# Refining an antibody Fv against MacB

The target is the macrolide export ATP-binding/permease MacB from Enterobacterales.

Target sequence: MINLHIREKKFRDKTILIDTSMEIMEGGFYIITGPSGVGKSSLLNIIGLLDGDFFGDYIFYGEKICSCDRNKMQELRRLYFGYVFQDSLINERQDLTRNTLCSVEYSKQKDKKKNVDQLLSMVGLHFKNGCSSVLSGGEKQRLALARALIKQPKILLADEPTASLDRENKKVIMNILNSFNNDGGTIIMVTHDFELITNNMEVITLNNC

Starting antibody, numbered sequentially along each chain: VH: QVQLQESGPGLVKPSETLSLTCTVSGFSVSNNAWHWVRQAPGKGLEWLGVIRGLGLTNYNTPFTSRLTISVDTSKNQFSLKLSSVTAADTAVYYCARQSAPGLDHWGQGTLVTVSS VL: EIVLTQSPDFQSVTPKEKVTITCRASQSVGYDLHWYQQKPDQSPKLLIKHVSTLQSGIPSRFSGSGSGTDFTLTINSLEAEDAATYYCQQDLSYPRTFGQGTKLEIK

The two are predicted to dock like this:
């Protein structure tokens, strides 16, 4: 699916990744670990085609992706990737349906509305009323996961998706992630919560430069 | 070995509900995605729908009001119900598994005839 | 909905010859284009996924190529057992769609 070789990645003139390679297989569940500040989020953004500013090669299904081809990168992001960040980025002034649909192209949003109730039920929010501002942090994160899933991605990127969540909300998030992976979805997750790692997951450990 | 087997009535009257069951062996129906595909006599393949984990479904556009796909984990089965059938619904019905992109295992198919 | 159009609808071919079947999508399917073989009175069988990846047990005479909207299935040296109907299928988006099929017969 993805073959990535990073010869060098810099942030503010400091090299944060050097000679980093990985192969992402379809249906894999990958965990990126390592010390704070080692470049885990930078690696995730490179994998997700959110950041093309590195020296190296990115190969997607056998085709080399040039960071200079912004249209191609945007097309692949739209077609293949869903994103869940530690900060849910929920618009608290909008309702649950609107927050869920914001990742969907405007022309397709009407067609997706029937799926919203299924996804809100899946994340345990179908009984919640009104604006998203009444949601807890864990509920906002579950809504962010529904937002990522409504576009039906093949690859889900999760950056600390359970950080700052209680045990119950961690279980809900992980159940949904495992269900996505069990359905054949590919996951790359950054976490330092080692109790979440199971035998079906491949751990990729980053080291300081 | 993963095996899929369709079962149900071979004859259904117009306006009634076509009901089929796919029995899965060698693998848990709780994992992966489970599809229904049909083929009218002498025609090509037509995708009907899928059920995924946590009960998520997607149906082909012409069938969204008539089609229900469901899972029974206790019997390791998934099912198709197609309401208000007509002669145009006469086809061989296949169940299929998706473990990665692509339908990697198929049932043998069962012919359902819609006739008075 | 993404429409897949195959060409030809039917082809009668001599053994050992090269056969090419095309599939055109109404909009880009990226790399999510798969090929199935259906022999008479049998269920479909996955041949090739993601344009070019042969499935286990599929003879190397089968190959796939293309990207975006234009895709090709090639049989480099046709065997008698290859007489079947071939379908392309996309699963980039819902609804999943199949091409109308290409029937190959042996002369």
């Amino acid at each position: 699916m993805i073959n990535l070789h990073i010869r060098e990645k810099k942030f503010r003139d400091k090299t944060i990744l050097i000679d980093t390679s990985m192969e992402i297989m379809e249906g894999g569940f990958y965990i990126i670990t390592g010390p704070s500040g080692v470049g885990k989020s930078s690696l995730l953004n490179i994998i997700g085609l959110l950041d093309g500013d590195f020296f190296g090669d990115y190969i997607f299904y056998g085709e080399k992706i040039c960071s200079c081809d912004r249209n191609k990168m945007q097309e692949l992001r739209r077609l293949y990737f869903g994103y869940v960040f530690q900060d849910s980025l929920i618009n608290e002034r909008q309702d649950l349906t609107r927050n869920t649909l914001c990742s969907v192209e405007y022309s397709k949003q009407k067609d997706k509305k029937k799926n919203v109730d299924q996804l809100l039920s899946m994340v345990g929010l179908h009984f919640k009323n009104g604006c998203s501002s009444v949601l807890s942090g864990g509920e906002k994160q579950r809504l962010a996961l529904a937002r990522a899933l409504i576009k039906q991605p093949k690859i889900l990127l999760a950056d600390e998706p359970t950080a700052s969540l209680d045990r119950e909300n961690k279980k809900v998030i992980m159940n949904i992630l495992n269900s996505f992976n069990n359905d054949g979805g590919t996951i790359i997750m950054v976490t330092h919560d080692f109790e979440l790692i199971t035998n079906n997951m491949e751990v990729i450990t980053l080291n300081n430069c | 070995q993963v095996q899929l087997q369709e079962s149900g009535p071979g004859l259904v009257k117009p306006s009634e509900t076509l009901s089929l069951t796919c029995t899965v062996s060698g693998f848990s129906v709780s994992n992966n995605a489970w599809h229904w595909v049909r083929q009218a006599p002498g025609k090509g393949l037509e995708w009907l729908g899928v059920i995924r984990g946590l009960g998520l479904t997607n149906y082909n556009t012409p069938f969204t009001s008539r089609l229900t796909i469901s899972v029974d984990t206790s019997k390791n089965q998934f099912s198709l119900k197609l309401s208000s059938v007509t002669a145009a619904d006469t086809a061989v019905y296949y169940c299929a598994r998706q473990s990665a992109p692509g339908l990697d295992h198929w049932g043998q198919g069962t012919l359902v005839t819609v006739s008075s | 909905e993404i429409v897949l159009t195959q060409s030809p609808d039917f082809q009668s071919v001599t053994p050992k010859e090269k056969v090419t079947i095309t599939c055109r999508a109404s909009q880009s399917v990226g790399y999510d284009l798969h090929w199935y073989q259906q022999k008479p009175d049998q269920s479909p069988k996955l041949l090739i996924k993601h344009v070019s990846t042969l499935q286990s047990g599929i003879p190397s005479r089968f190959s796939g190529s293309g990207s975006g909207t234009d895709f090709t299935l090639t049989i480099n040296s046709l065997e008698a057992e290859d007489a079947a109907t071939y379908y392309c299928q996309q699963d980039l988006s819902y609804p999943r769609t199949f091409g109308q099929g290409t029937k190959l017969e042996i002369k």

All structures and binding effects here, however plausible, are computed rather than measured.

## 1. Heavy-chain Leu54

Would changing heavy-chain leucine 54 to phenylalanine make binding worse or better? Neither, by prediction, so leucine stays. Leucine lies against the target's Met122, Ile176 and Ser179. The ring keeps these contacts and adds target Asn175, but leucine apparently covers this largely nonpolar patch well enough.

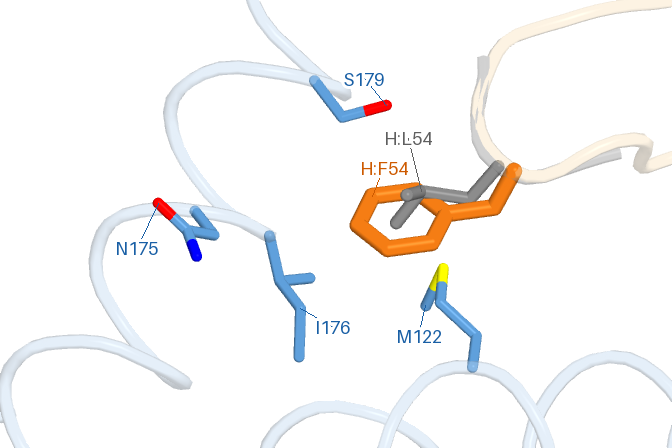
Heavy-chain leucine 54 (old side chain, gray) to phenylalanine (new, orange), with target Met122, Asn175, Ile176 and Ser179 (blue). These views use one predicted model apiece and draw its polar contacts as dashes; the description keeps to bonds found in a majority of the models.

## 2. Light-chain Asp32

Would the light-chain aspartate 32 to isoleucine variant bind less well than the best design so far? Yes, far less well in the model, and it is dropped. Aspartate hydrogen-bonds to target Tyr80, whereas isoleucine touches Tyr80 and Lys154 but cannot make that bond. Light-chain Asp91 also loses its salt bridge to target Lys154.

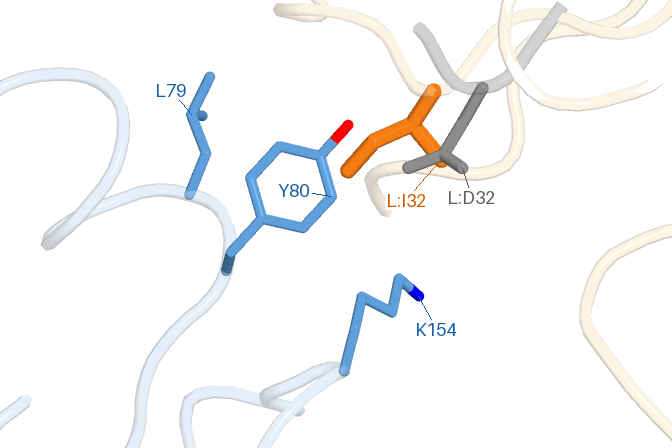
Light-chain aspartate 32 to isoleucine, with target Leu79, Tyr80 and Lys154.

## 3. Light-chain Asp32

Should light-chain aspartate 32 to glutamate be considered a downgrade? No, it is a predicted upgrade and is carried forward. Glutamate preserves the hydrogen bond to target Tyr80 and, being one carbon longer, also reaches target Lys154. That seems to outweigh two light-chain losses: the Lys49 salt bridge to target Glu26 and the Leu92 contact with Tyr80.

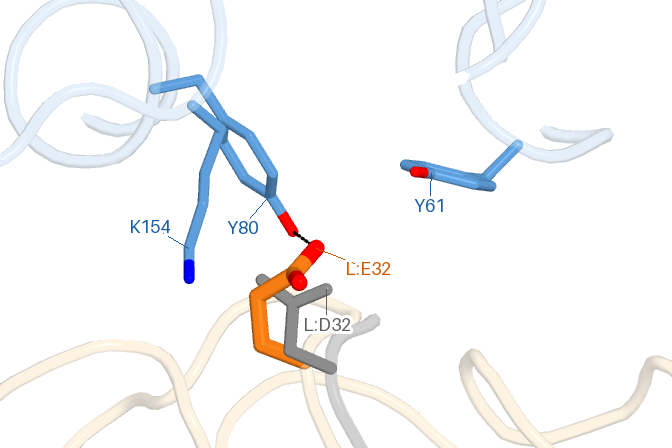
Light-chain aspartate 32 to glutamate, with target Tyr61, Tyr80 and Lys154.

## 4. Light-chain Leu92

If built, would the light-chain leucine 92 to isoleucine variant beat the best design so far? Most likely yes, the prediction says, and it is kept. Leucine now touches only target Leu79, while isoleucine meets Tyr80 too, so its earlier branching may fit this surface better. The salt bridge from light-chain Lys49 to target Glu26 also returns.

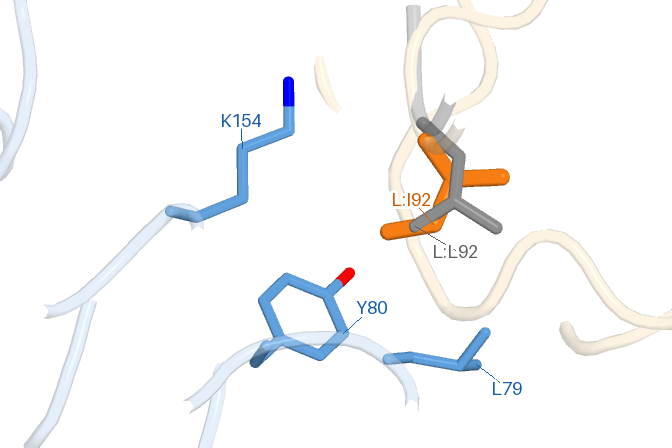
Light-chain leucine 92 to isoleucine, with target Leu79, Tyr80 and Lys154.

## 5. Heavy-chain Arg52

Does heavy-chain arginine 52 to asparagine weaken or strengthen binding? Neither; predicted binding is steady, and arginine stays. Arginine rests against target Asp183, which the shorter asparagine only grazes. Elsewhere the heavy chain gains hydrogen bonds to target Asn182 and Ser179 and trades one bond to Gln118 for another, perhaps compensating.

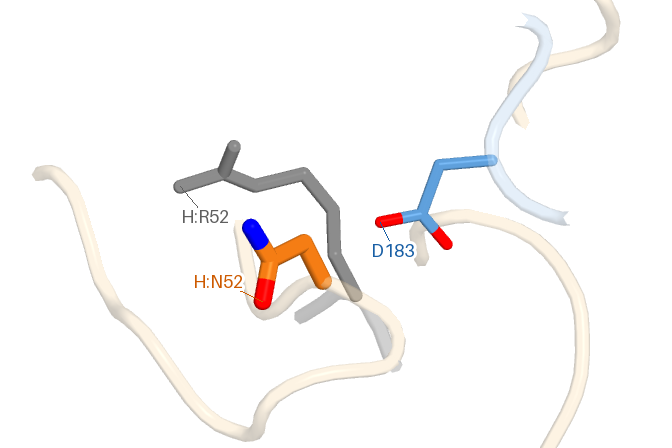
Heavy-chain arginine 52 to asparagine, with target Asp183.

## 6. Light-chain Arg96

Hypothetically, would light-chain arginine 96 to aspartate make a worse binder or a better one? Neither is predicted, so arginine remains. The replacement removes a positive charge close to target Lys154. But aspartate finds no lasting contact, and light-chain Asp91 loses its salt bridge to that lysine, which may cancel the relief.

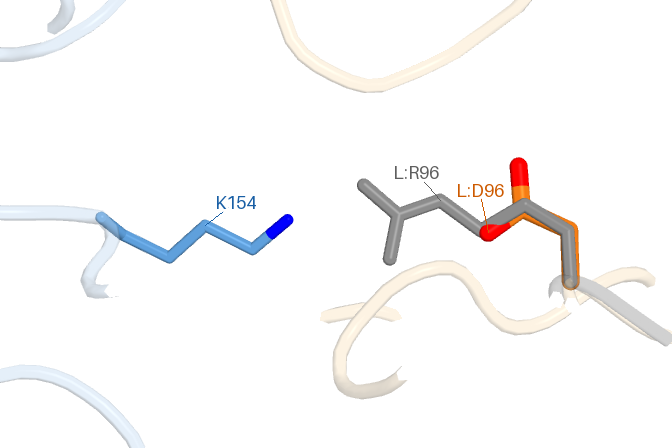
Light-chain arginine 96 to aspartate, with target Lys154.

## 7. Heavy-chain Ser30

Would the heavy-chain serine 30 to glycine variant bind less well? No, it is expected to bind about as well, and serine stays. Neither residue holds a stable contact with the target, so there is probably little to gain or lose.

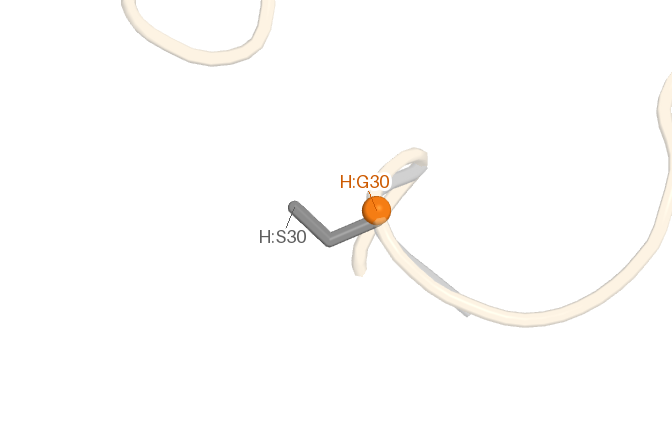
Heavy-chain serine 30 to glycine, with no target residue near enough to show.

## 8. Heavy-chain Gly53

Is heavy-chain glycine 53 to serine a downgrade from the best design so far? No, it is computed to be a lateral move and is not adopted. Serine keeps glycine's backbone hydrogen bond to target Asp183, adds one from its hydroxyl and touches target Ser179. The contacts do not explain why these additions bring no gain.

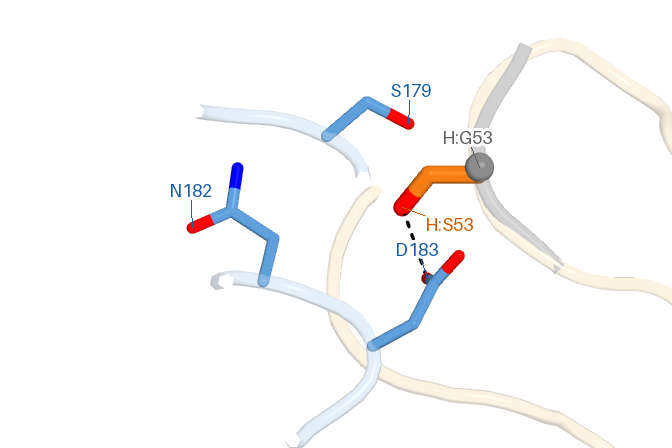
Heavy-chain glycine 53 to serine, with target Ser179, Asn182 and Asp183.

## 9. Light-chain His50

Would the light-chain histidine 50 to leucine variant outdo the best design so far? Probably not; they are predicted to be even, and histidine stays. Leucine still lies against target Glu26 and Tyr61 but gives up histidine's hydrogen bonds to both, and light-chain Lys49 loses its salt bridge. Filling this space may matter more than bonding across it.

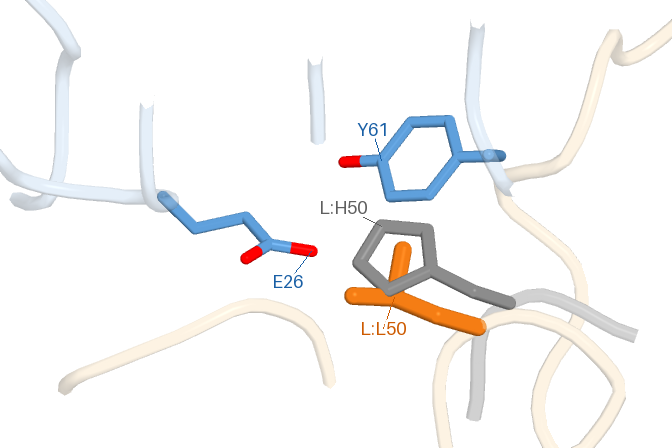
Light-chain histidine 50 to leucine, with target Glu26 and Tyr61.

## 10. Heavy-chain Leu54

Does heavy-chain leucine 54 to asparagine weaken or strengthen binding? It weakens predicted binding and is set aside. Asparagine retains target Met122 but loses Ile176 and Ser179, and new hydrogen bonds elsewhere in the loop do not rescue the variant. Since phenylalanine is tolerated, this patch seems to prefer a sizeable nonpolar side chain.

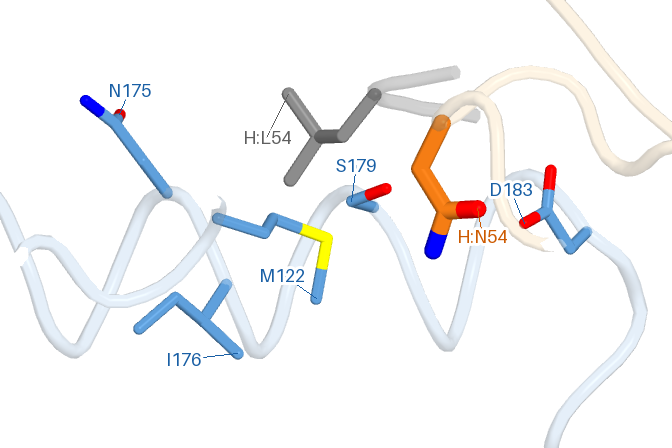
Heavy-chain leucine 54 to asparagine, with target Met122, Ile176 and Ser179.

## 11. Heavy-chain Leu56

Would heavy-chain leucine 56 to serine make binding worse or better? Far worse, by prediction, so leucine stays. It nestles against target Gln118, Leu119 and Met122, and small, polar serine plausibly removes a hydrophobic anchor. The variant cannot be placed reliably on the target, so its contacts are unknown.

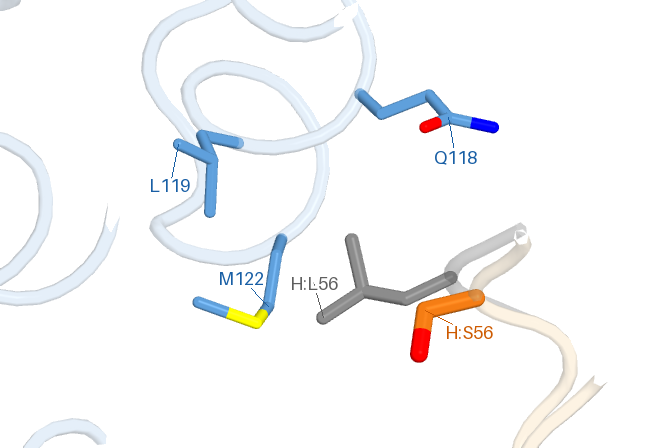
Heavy-chain leucine 56 to serine, overlaid on the earlier design's pose, with target Gln118, Leu119 and Met122.

## 12. Heavy-chain Arg52

Would the heavy-chain arginine 52 to lysine variant bind less well? No, about as well in the model, and arginine remains. Both long, positive side chains lean on target Asp183. With asparagine also tolerated, the charge does not appear essential.

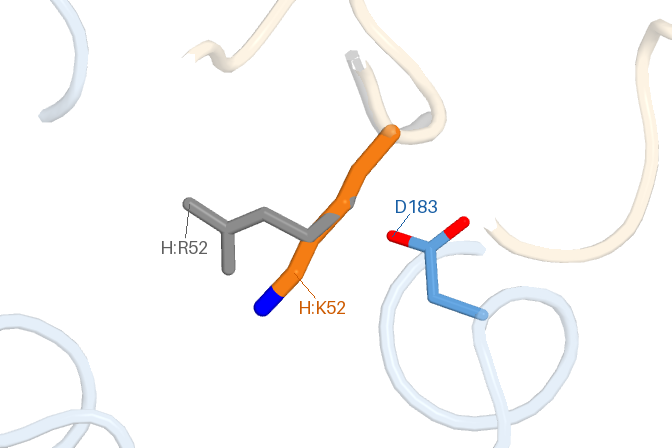
Heavy-chain arginine 52 to lysine, with target Asp183.

## 13. Light-chain Asp91

Should light-chain aspartate 91 to glutamate count as a downgrade? No, the prediction is a sideways step, and aspartate stays. The backbone hydrogen bond to target Lys154 survives while the salt bridge goes, suggesting that this bridge contributes little by itself.

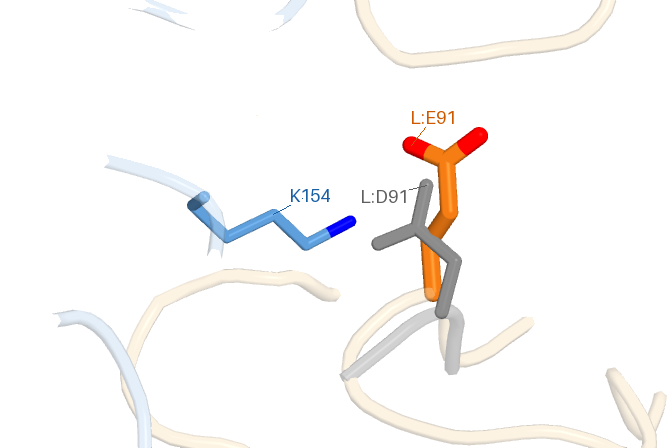
Light-chain aspartate 91 to glutamate, with target Lys154.

## 14. Light-chain Glu32

Assuming it were built, would the light-chain glutamate 32 to methionine variant beat the best design so far? Probably not; it is predicted to fall short, so glutamate stays. Methionine still touches target Tyr80 and Lys154 but lacks the hydrogen bond to Tyr80. As with isoleucine, nonpolar contact seems a poor substitute for a carboxylate beside a hydroxyl and a positive charge.

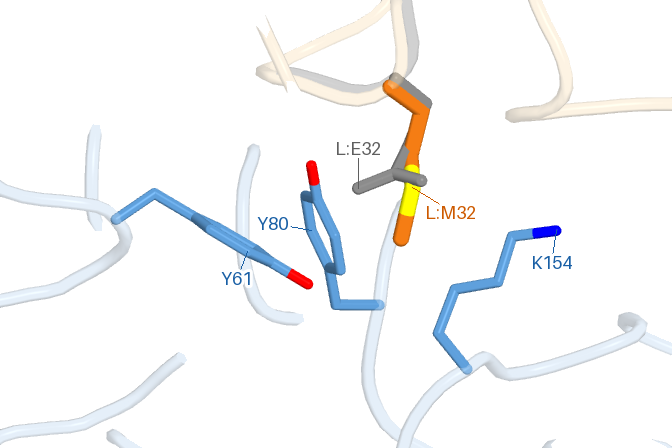
Light-chain glutamate 32 to methionine, with target Tyr61, Tyr80 and Lys154.

## 15. Light-chain Gly30 and Tyr94

Do light-chain glycine 30 to tyrosine and tyrosine 94 to glutamate together weaken or strengthen binding? They weaken it in the model, and neither is kept. Glycine only skims target Leu79 and Tyr80, whereas Tyr30 covers both and hydrogen-bonds to target Glu75, which loses its bond to light-chain Ser28. Glu94 gives up most of tyrosine's contact with target Gln152. Either replacement, or both, could be responsible.

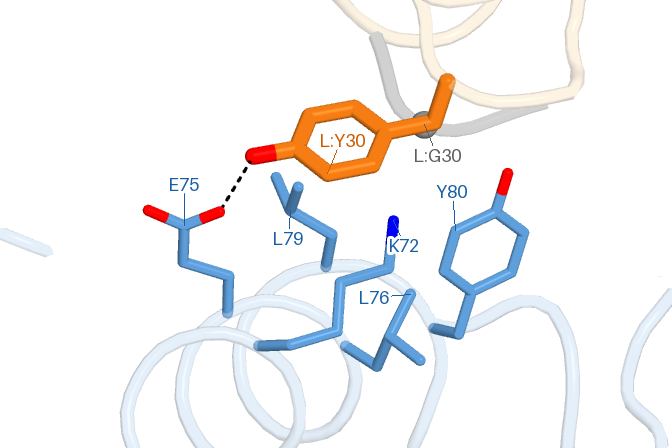
Light-chain glycine 30 to tyrosine, with target Glu75, Leu79 and Tyr80.

## 16. Heavy-chain Gly53 and light-chain Gly30

Would heavy-chain glycine 53 to serine with light-chain glycine 30 to leucine make binding worse or better? Better, by prediction, and both are carried forward. Leu30 settles against target Glu75, Leu76, Leu79 and Tyr80, a surface glycine hardly reaches. Ser53 keeps the backbone bond to target Asp183 and adds a hydrogen bond to the backbone of target Ser179, although heavy-chain Leu54 and Leu56 lose touch with target Met122.

Serine alone makes no clear difference in variant 8, so the gain probably comes from leucine's nonpolar contacts or from the pair acting together.

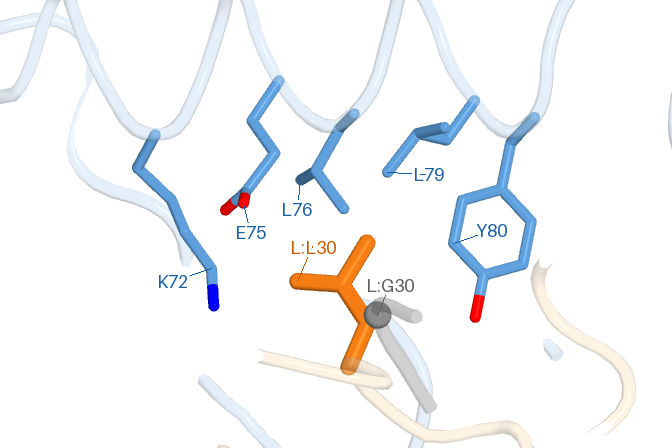
Light-chain glycine 30 to leucine, with target Glu75, Leu76, Leu79 and Tyr80.

## 17. Light-chain Arg96

Would the light-chain arginine 96 to valine variant bind less well than the best design so far? No, it is expected to bind about as well, and arginine stays. Valine removes the like charge near target Lys154 but makes no lasting contact. The light-chain Asp91 salt bridge disappears, as do heavy-chain hydrogen bonds to target Asp183 and Lys114, possibly offsetting any benefit.

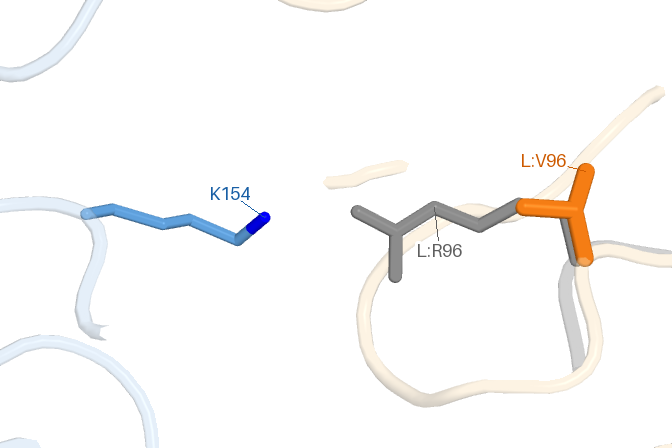
Light-chain arginine 96 to valine, with target Lys154.

## What this target wants from a binder

The best design overall is variant 16: VH: QVQLQESGPGLVKPSETLSLTCTVSGFSVSNNAWHWVRQAPGKGLEWLGVIRSLGLTNYNTPFTSRLTISVDTSKNQFSLKLSSVTAADTAVYYCARQSAPGLDHWGQGTLVTVSS VL: EIVLTQSPDFQSVTPKEKVTITCRASQSVLYELHWYQQKPDQSPKLLIKHVSTLQSGIPSRFSGSGSGTDFTLTINSLEAEDAATYYCQQDISYPRTFGQGTKLEIK

It carries heavy-chain Ser53 and light-chain Leu30, Glu32 and Ile92. Its interface is modelled with confidence, and it is predicted to bind far better than the starting antibody.

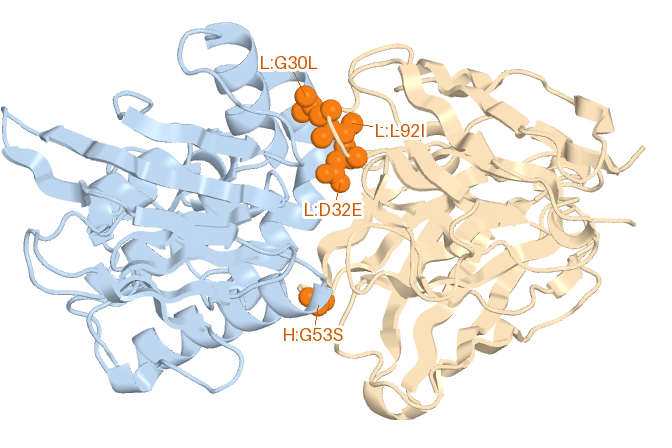
The final complex, with the target pale blue, the antibody pale orange and side chains that differ from the start as orange spheres.

On the heavy chain, the predictions favor substantial nonpolar side chains facing the target's helices: leucine or phenylalanine at 54 against Ile176 and Ser179, and leucine at 56 against Gln118 and Leu119. On the light chain, they favor an acid at 32, preferably glutamate, which in the final design hydrogen-bonds to target Tyr80 and forms a salt bridge with Lys154. Around it, they favor leucine at 30 and isoleucine at 92 to cover target Leu79 and Tyr80.

They argue against small polar residues at heavy-chain 54 and 56, nonpolar ones at light-chain 32, and pairing light-chain Tyr30 with Glu94. The replacements tried at heavy-chain 30 and 52 and light-chain 50, 91 and 96 change little. Predicted binding seems to rest mainly on well-fitted hydrophobic contacts and a well-placed carboxylate.